# Replacements in an antibody Fv against a Bacillota head decoration protein

The target was a head decoration protein from Bacillota, possibly a single domain of it. Its site combined loops and short strands with a neighbouring helical surface.

Target sequence: MANYFESMGACVPDNLIAGNTIPTLTASATIAAAQGKLVRGTVLAAGADGKLKQLSAESAGASETAYGILCDNVDATSEAVAEVYVSGQFNKNALLTKADYKLSVADIQALRNGGIYIENAMGEKED

Starting Fv: VH: EVQLVQSGAEVKKPGESLKISCKGSGYDFLVYFIGWVRQMPGKGLEWMGIINPDKMVTRYSPSFQGQVTISADKSITTAYLQWSSLKASDTAMYYCARRTYKFIFDYWGQGTLVTVSS VL: DIVMTQTPLSSPVTLGQPASISCRSSQSLVDFKGNNFLSWLQQRPGQPPRLLIYDASNRFSGVPDRFSGSGAGTDFTLKISRVEAEDVGVYYCMQTLELPYTFGGGTKVEIK

In silico complex, binder last:
Amino acid sequence: MANYFESMGACVPDNLIAGNTIPTLTASATIAAAQGKLVRGTVLAAGADGKLKQLSAESAGASETAYGILCDNVDATSEAVAEVYVSGQFNKNALLTKADYKLSVADIQALRNGGIYIENAMGEKED
Amino acid sequence: EVQLVQSGAEVKKPGESLKISCKGSGYDFLVYFIGWVRQMPGKGLEWMGIINPDKMVTRYSPSFQGQVTISADKSITTAYLQWSSLKASDTAMYYCARRTYKFIFDYWGQGTLVTVSS
Amino acid sequence: DIVMTQTPLSSPVTLGQPASISCRSSQSLVDFKGNNFLSWLQQRPGQPPRLLIYDASNRFSGVPDRFSGSGAGTDFTLKISRVEAEDVGVYYCMQTLELPYTFGGGTKVEIK
């Protein structure tokens, strides 16, 4: 018990959540196989079966839409269940995608319509 | 008012190149994808491919992969369909259509008739 | 590839009478949220296609209420409650669930 409290200095603040004006909500979801190890803040696209994959350039036109943001690290080499943010305010520069794919305007719109608001870091000017 | 205005009819010979255009107006061009559809004379509709003009990402029907090039110029809100070497079998009407993020083709261009004959 | 099968190929109808067009897909077009990736398009003679119905049953803006869509999954129907002269043309169903996007073969509606 004492060792756990003494290791608090190993915690690293994260900047994924941009604010609390919009409720931050999660849902359990299935992550498709062959996604590898995924990190908190990974943007996930949903296919027709509801299984999630890393958002990528390949998501365009494949009936896969930006759906949510991964809550915690997960190993999705095989199909896995994970918690996913489905609502809230998130910092744009803290988001991760497959092969460093940059979110399109359509991706941002899809997330907004689901209740996910992508914002520049608090205090930064819009580019 | 949302509009997709296509370039005019083309009469070409086999082996010639061609680039036809589809200019979008009345909406944010980057929010929507542009798809291309072929209609051969007296036939139905065939989906050829689609482009995300924001990221220049394209997806092609297998039947058209390597046969055409889809591109866009977001600075002039225009999408393109291009052949490097036309064949007589490319004679058809070509439509562009706007796709929403919900996968709905809601607005269509007026069409560009391409005639390829010796 | 998802095959879309339309019937009938031709639907001659008396002016003011109803018309019904069937579309069947080779696999379900419904996603996990219950959305149907099925649209109905109208192509009048010499004109481009125009959207009539999306998500199987939702009428697009500016489409008269005599057009209605129904069905889910693999079986879909477009109905015209009272056919008018301007409704002459070819009607297509289209799936956008997965690539490549595919169309039905078309149904020609004409006044007899």

Every structure and effect described here came from computer prediction, not measurement. Numbering runs sequentially along each chain, with binder residues labelled VH or VL, and "the template" means the best design at the time.

At the start, VL lay against target A46 to G50 and Y67, both chains shared the target loop around G61 to S63, and VH reached target K102 to N113.

## Step 1: VL F32E

VL F32E, compared with the starting template, produced far looser predicted binding. The phenylalanine in CDR-L1 had rested against target A46, D49, G50 and Y67, with its backbone hydrogen-bonded to that of target A48. The glutamate variant could not be placed reliably, so it offered no contacts to compare. Losing the ring while putting a negative charge near target D49 was a plausible cause, and the phenylalanine stayed.

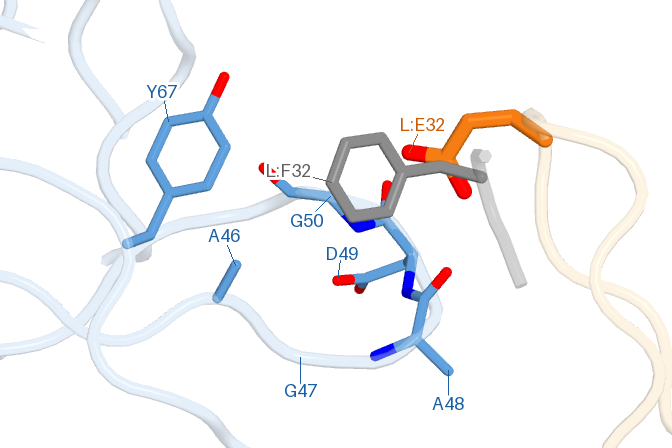
VL F32E laid onto the earlier design's pose, with the old side chain gray, the new one orange, and target residues including A46, D49 and Y67 blue. Only one of the repeated predictions is pictured each time, with dashes for its possible hydrogen bonds; some don't hold up in repeat predictions, and the text doesn't count them.

## Step 2: VL L99R

The VL L99R variant looked like a much worse binder than the template in the prediction, and was dropped. This CDR-L3 leucine had packed against target A62, whereas arginine left the pose uncertain. An alanine offers only a small nonpolar surface, which probably suited leucine better than a long, charged side chain.

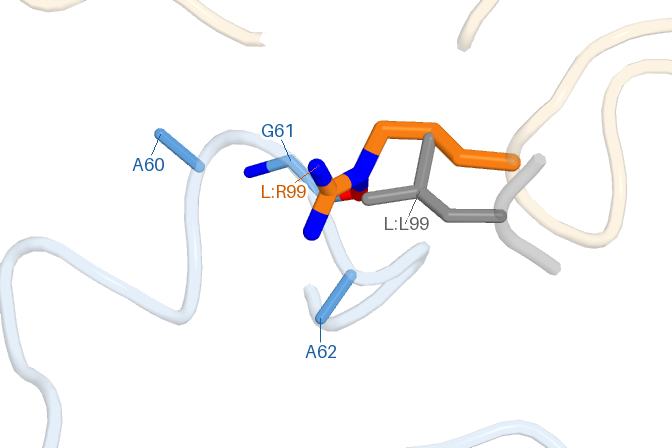
VL L99R beside target A60, G61 and A62.

## Step 3: VH N52H

Following VH N52H, predicted binding to the target was sharply reduced, so the template stood. The CDR-H2 asparagine had only grazed target Y101 and S104, and histidine gave no trustworthy complex. Such light contact did not explain so large a loss, although there may have been too little room for a ring.

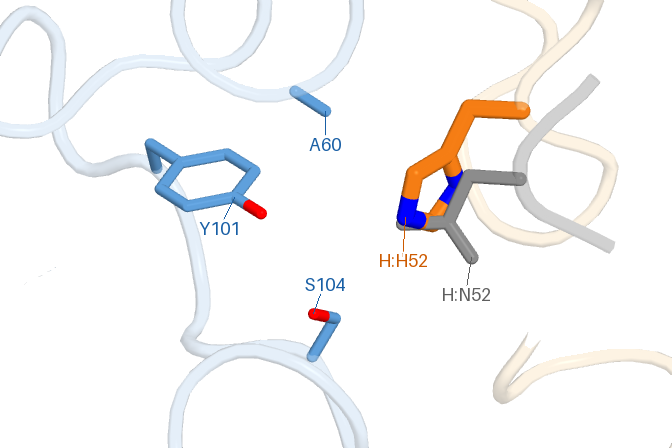
VH N52H with target A60, Y101 and S104.

## Step 4: VL F32R

VL F32R, applied to the template, yielded a far looser predicted binder and was discarded. The ring's packing against target A46, D49, G50 and Y67 gave way to an undetermined pose, even though arginine could in principle pair with that aspartate. With both charges faring badly, the likelier lesson was that this patch preferred a flat, nonpolar partner.

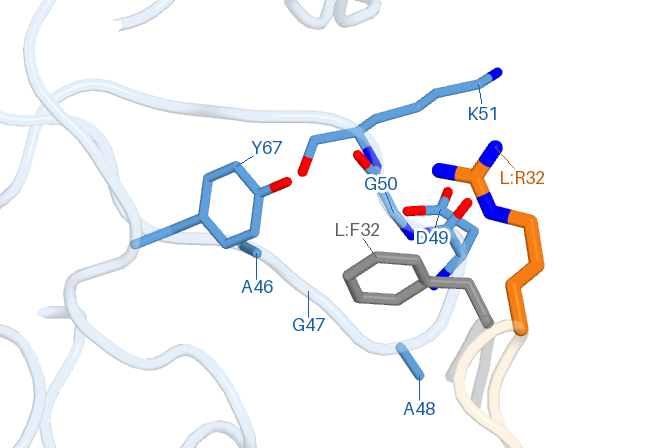
VL F32R laid onto the earlier design's pose, with target A46 to K51 and Y67.

## Step 5: VH K55R

With VH K55R, the binder was predicted to hold the target more tightly. The CDR-H2 lysine had lain against target K102 and S104 and hydrogen-bonded to the K102 backbone. Arginine kept all that, and added packing against target Y101 and a hydrogen bond to the target L103 backbone. Its flat guanidinium group can donate to neighbouring carbonyls at once, which probably suited this loop.

Elsewhere, VH N52 gained a hydrogen bond to target S104, VH R99 bonded to the target G61 backbone, and VH R59 met target A62. VH F33 lost its contact with target A60, and VL L97 its backbone bond to target S63. This variant became the template.

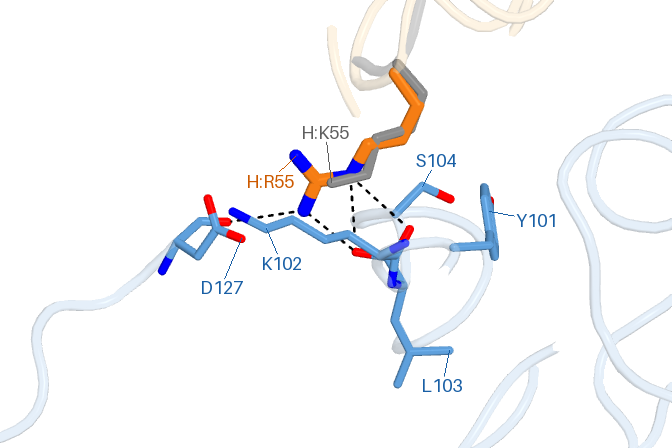
VH K55R with target Y101, K102, L103 and S104.

## Step 6: VL L97T

VL L97T produced predicted binding about equivalent to the template's. The CDR-L3 leucine had packed against target A48, while threonine only brushed target A48 and S63, and VH F103 picked up target E64. Either the leucine contact mattered little or the new contact offset its loss. The replacement was not kept.

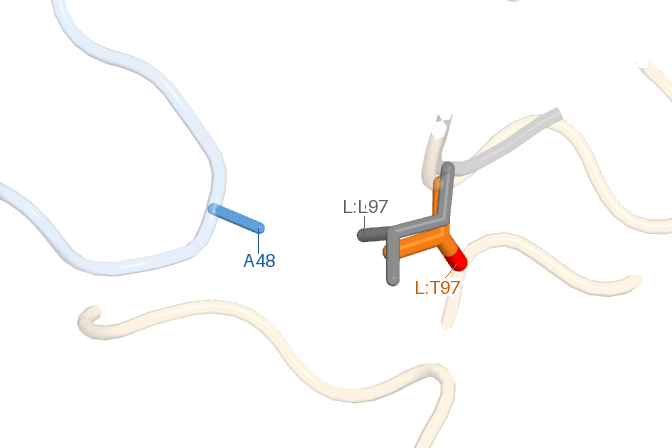
VL L97T next to target A48.

## Step 7: VH R59K

As modelled, the VH R59K variant looked like neither a better nor a worse binder than the template. Lysine preserved this CDR-H2 arginine's hydrogen bond to the target E58 backbone and its contact with target A62. It added packing and a salt bridge with target E58, while VH F103 reached target G61. Salt bridges often barely repay the cost of taking their charges out of water, which may have been the case here. Arginine stayed.

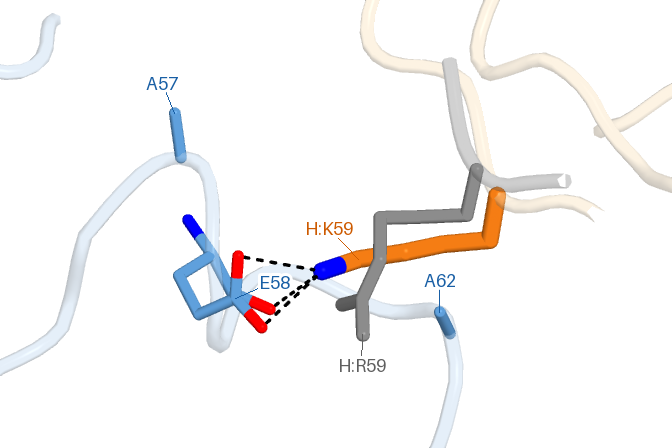
VH R59K with target A57, E58 and A62.

## Step 8: VH Y101L

Following VH Y101L, computed binding to the target was enhanced. The CDR-H3 tyrosine had lain along target Q109, A110 and N113, hydrogen-bonding to the last. Leucine gave up target N113 and settled against A106, Q109 and A110 on the same helix. A compact aliphatic group apparently fitted this alanine-rich face well enough to outweigh the lost bond.

VH V31 also shifted from target V105 to Q109, and VL F32 and K33 both lost contact with target Y67. The replacement was carried forward alongside VH K55R.

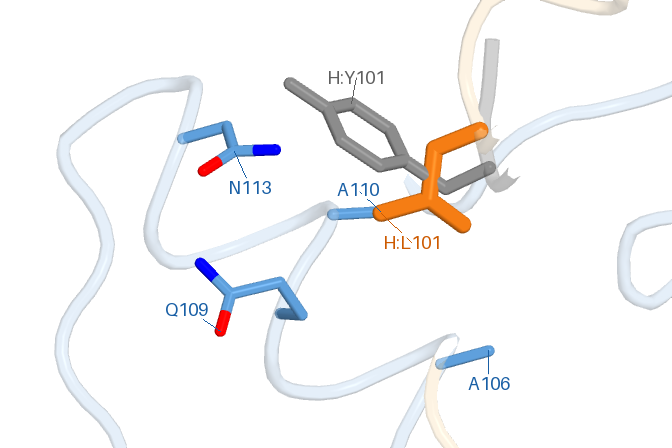
VH Y101L with target A106, Q109, A110 and N113.

## Step 9: VH F33Y

VH F33Y yielded a binder predicted to be on a par with the new template. The CDR-H1 phenylalanine, by now resting against target G61, gave way to a tyrosine against target A60, and VL L97 regained its backbone hydrogen bond to target S63. Either ring could reach the loop, and the hydroxyl brought no evident benefit, so phenylalanine remained.

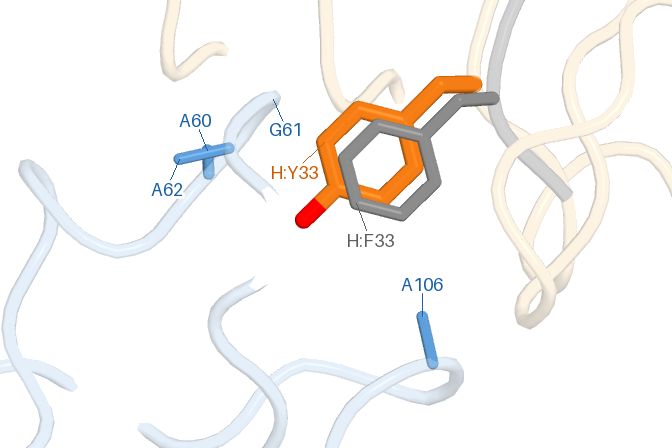
VH F33Y with target A60, G61, A62 and A106.

## Step 10: VH F33T

With VH F33T, the binder was expected to hold the target less tightly. Unlike the ring against target G61, threonine made no lasting contact. VH V31 lost target Q109, VH L101 lost target A110, and the hydrogen bond from VH N52 to target S104 disappeared. New backbone bonds from VL T96 and L97 to target S63 evidently did not compensate, and the template was unchanged.

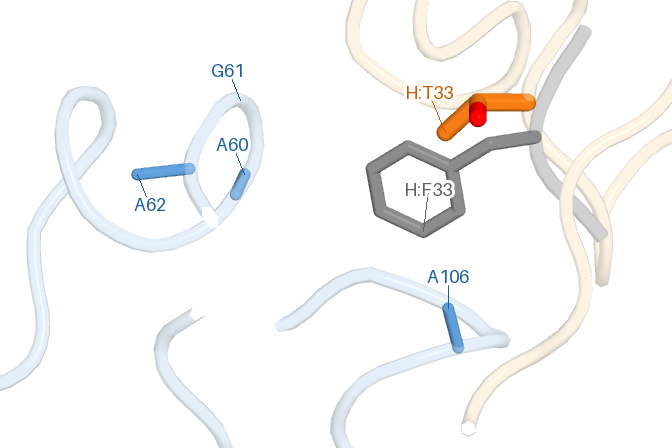
VH F33T near target A60 to A62 and A106.

## Step 11: VH L101I

VH L101I, set against the template, produced roughly equivalent predicted binding. Isoleucine covered target A106, Q109 and A110 just as leucine had. VH V31 moved from target Q109 back to V105, and VL F32 recovered target Y67. The helix seemed indifferent to where the side chain branched, and leucine was retained.

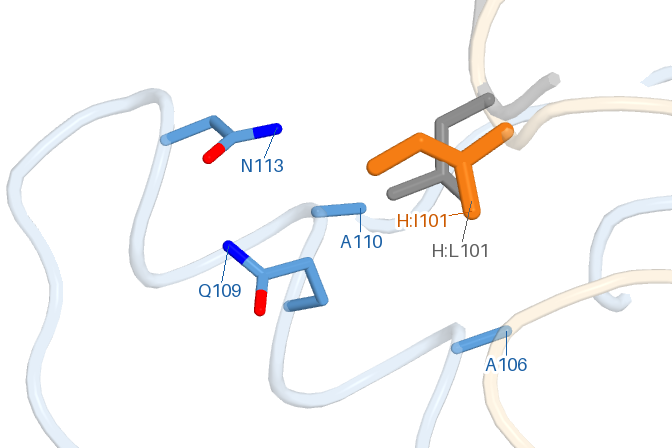
VH L101I beside target A106, Q109, A110 and N113.

## Step 12: VH F33S

The VH F33S variant looked like a worse binder than the template when modelled, and was set aside. Serine lost the packing against target G61 and found no stable substitute, while VH L101 again came away from target A110. Taken with the threonine and tyrosine results, this suggested that a large ring both reached the loop and helped seat CDR-H3 on the helix.

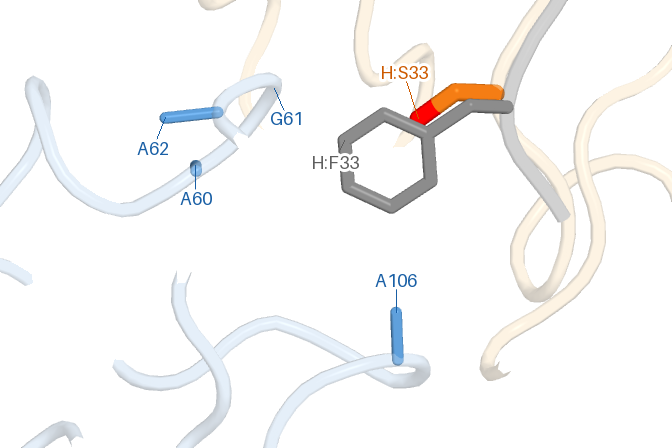
VH F33S with target A60, G61, A62 and A106.

## Step 13: VH V31Y

Following VH V31Y, predicted binding was essentially unaltered. The CDR-H1 valine had touched target Q109, and tyrosine spanned both V105 and Q109 of the target. VL F32 regained target Y67, but VH L101 lost target A110, so the gains and the loss may have cancelled. Valine stayed in the template.

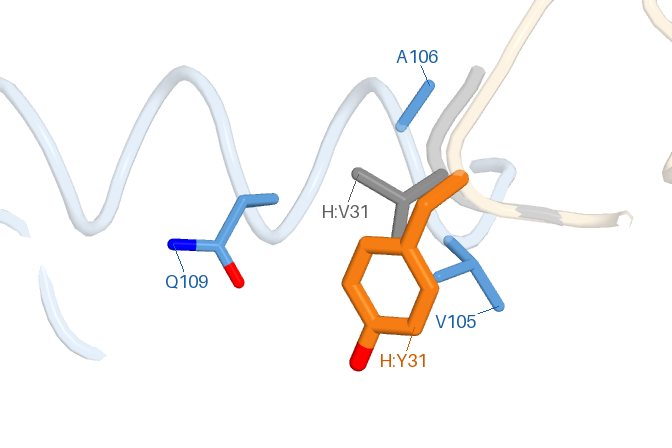
VH V31Y with target V105, A106 and Q109.

## Step 14: VH L101D

VH L101D, applied to the template, yielded a far looser predicted binder and was not kept. Leucine had covered target A106, Q109 and A110, but with aspartate no dependable arrangement emerged. Since tyrosine, leucine and isoleucine had all been accommodated, the likely problem was a short, charged group facing a largely nonpolar surface.

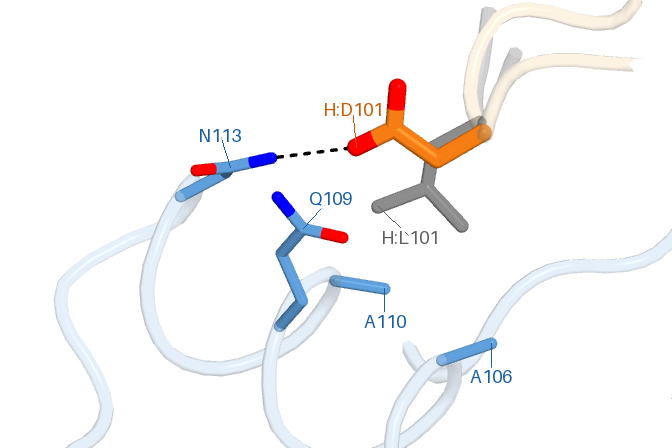
VH L101D with target A106, Q109, A110 and N113.

## The best design: VH K55R/Y101L

The best design overall carried VH K55R/Y101L. It was predicted to bind far better than the start, and its interface was modelled with confidence.

Final Fv: VH: EVQLVQSGAEVKKPGESLKISCKGSGYDFLVYFIGWVRQMPGKGLEWMGIINPDRMVTRYSPSFQGQVTISADKSITTAYLQWSSLKASDTAMYYCARRTLKFIFDYWGQGTLVTVSS VL: DIVMTQTPLSSPVTLGQPASISCRSSQSLVDFKGNNFLSWLQQRPGQPPRLLIYDASNRFSGVPDRFSGSGAGTDFTLKISRVEAEDVGVYYCMQTLELPYTFGGGTKVEIK

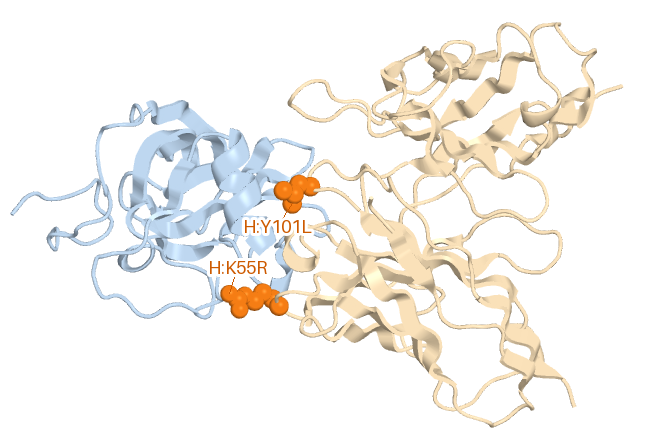
The whole final complex, with the target pale blue, the binder pale orange and the VH K55R/Y101L side chains as orange spheres.

The predictions favored arginine at VH 55, bonding to the backbone of target K102 and L103, and leucine or isoleucine at VH 101 against the target helix at A106, Q109 and A110. They also favored an aromatic ring at VH 33 by target A60 and G61, phenylalanine at VL 32 over target A46 to G50, and leucine at VL 99 against target A62. At VH 52, asparagine, which ended up hydrogen-bonded to target S104, was strongly preferred to histidine. VH 31, VH 59 and VL 97 each tolerated the one alternative tried, though extra contacts there brought no predicted gain.

On these predictions, the things to avoid were small polar residues at VH 33 and, above all, histidine at VH 52 or a charge at VL 32, VL 99 or VH 101. The target appeared to want nonpolar side chains over its alanine and glycine surfaces, with hydrogen-bond donors aimed at its exposed loop backbone.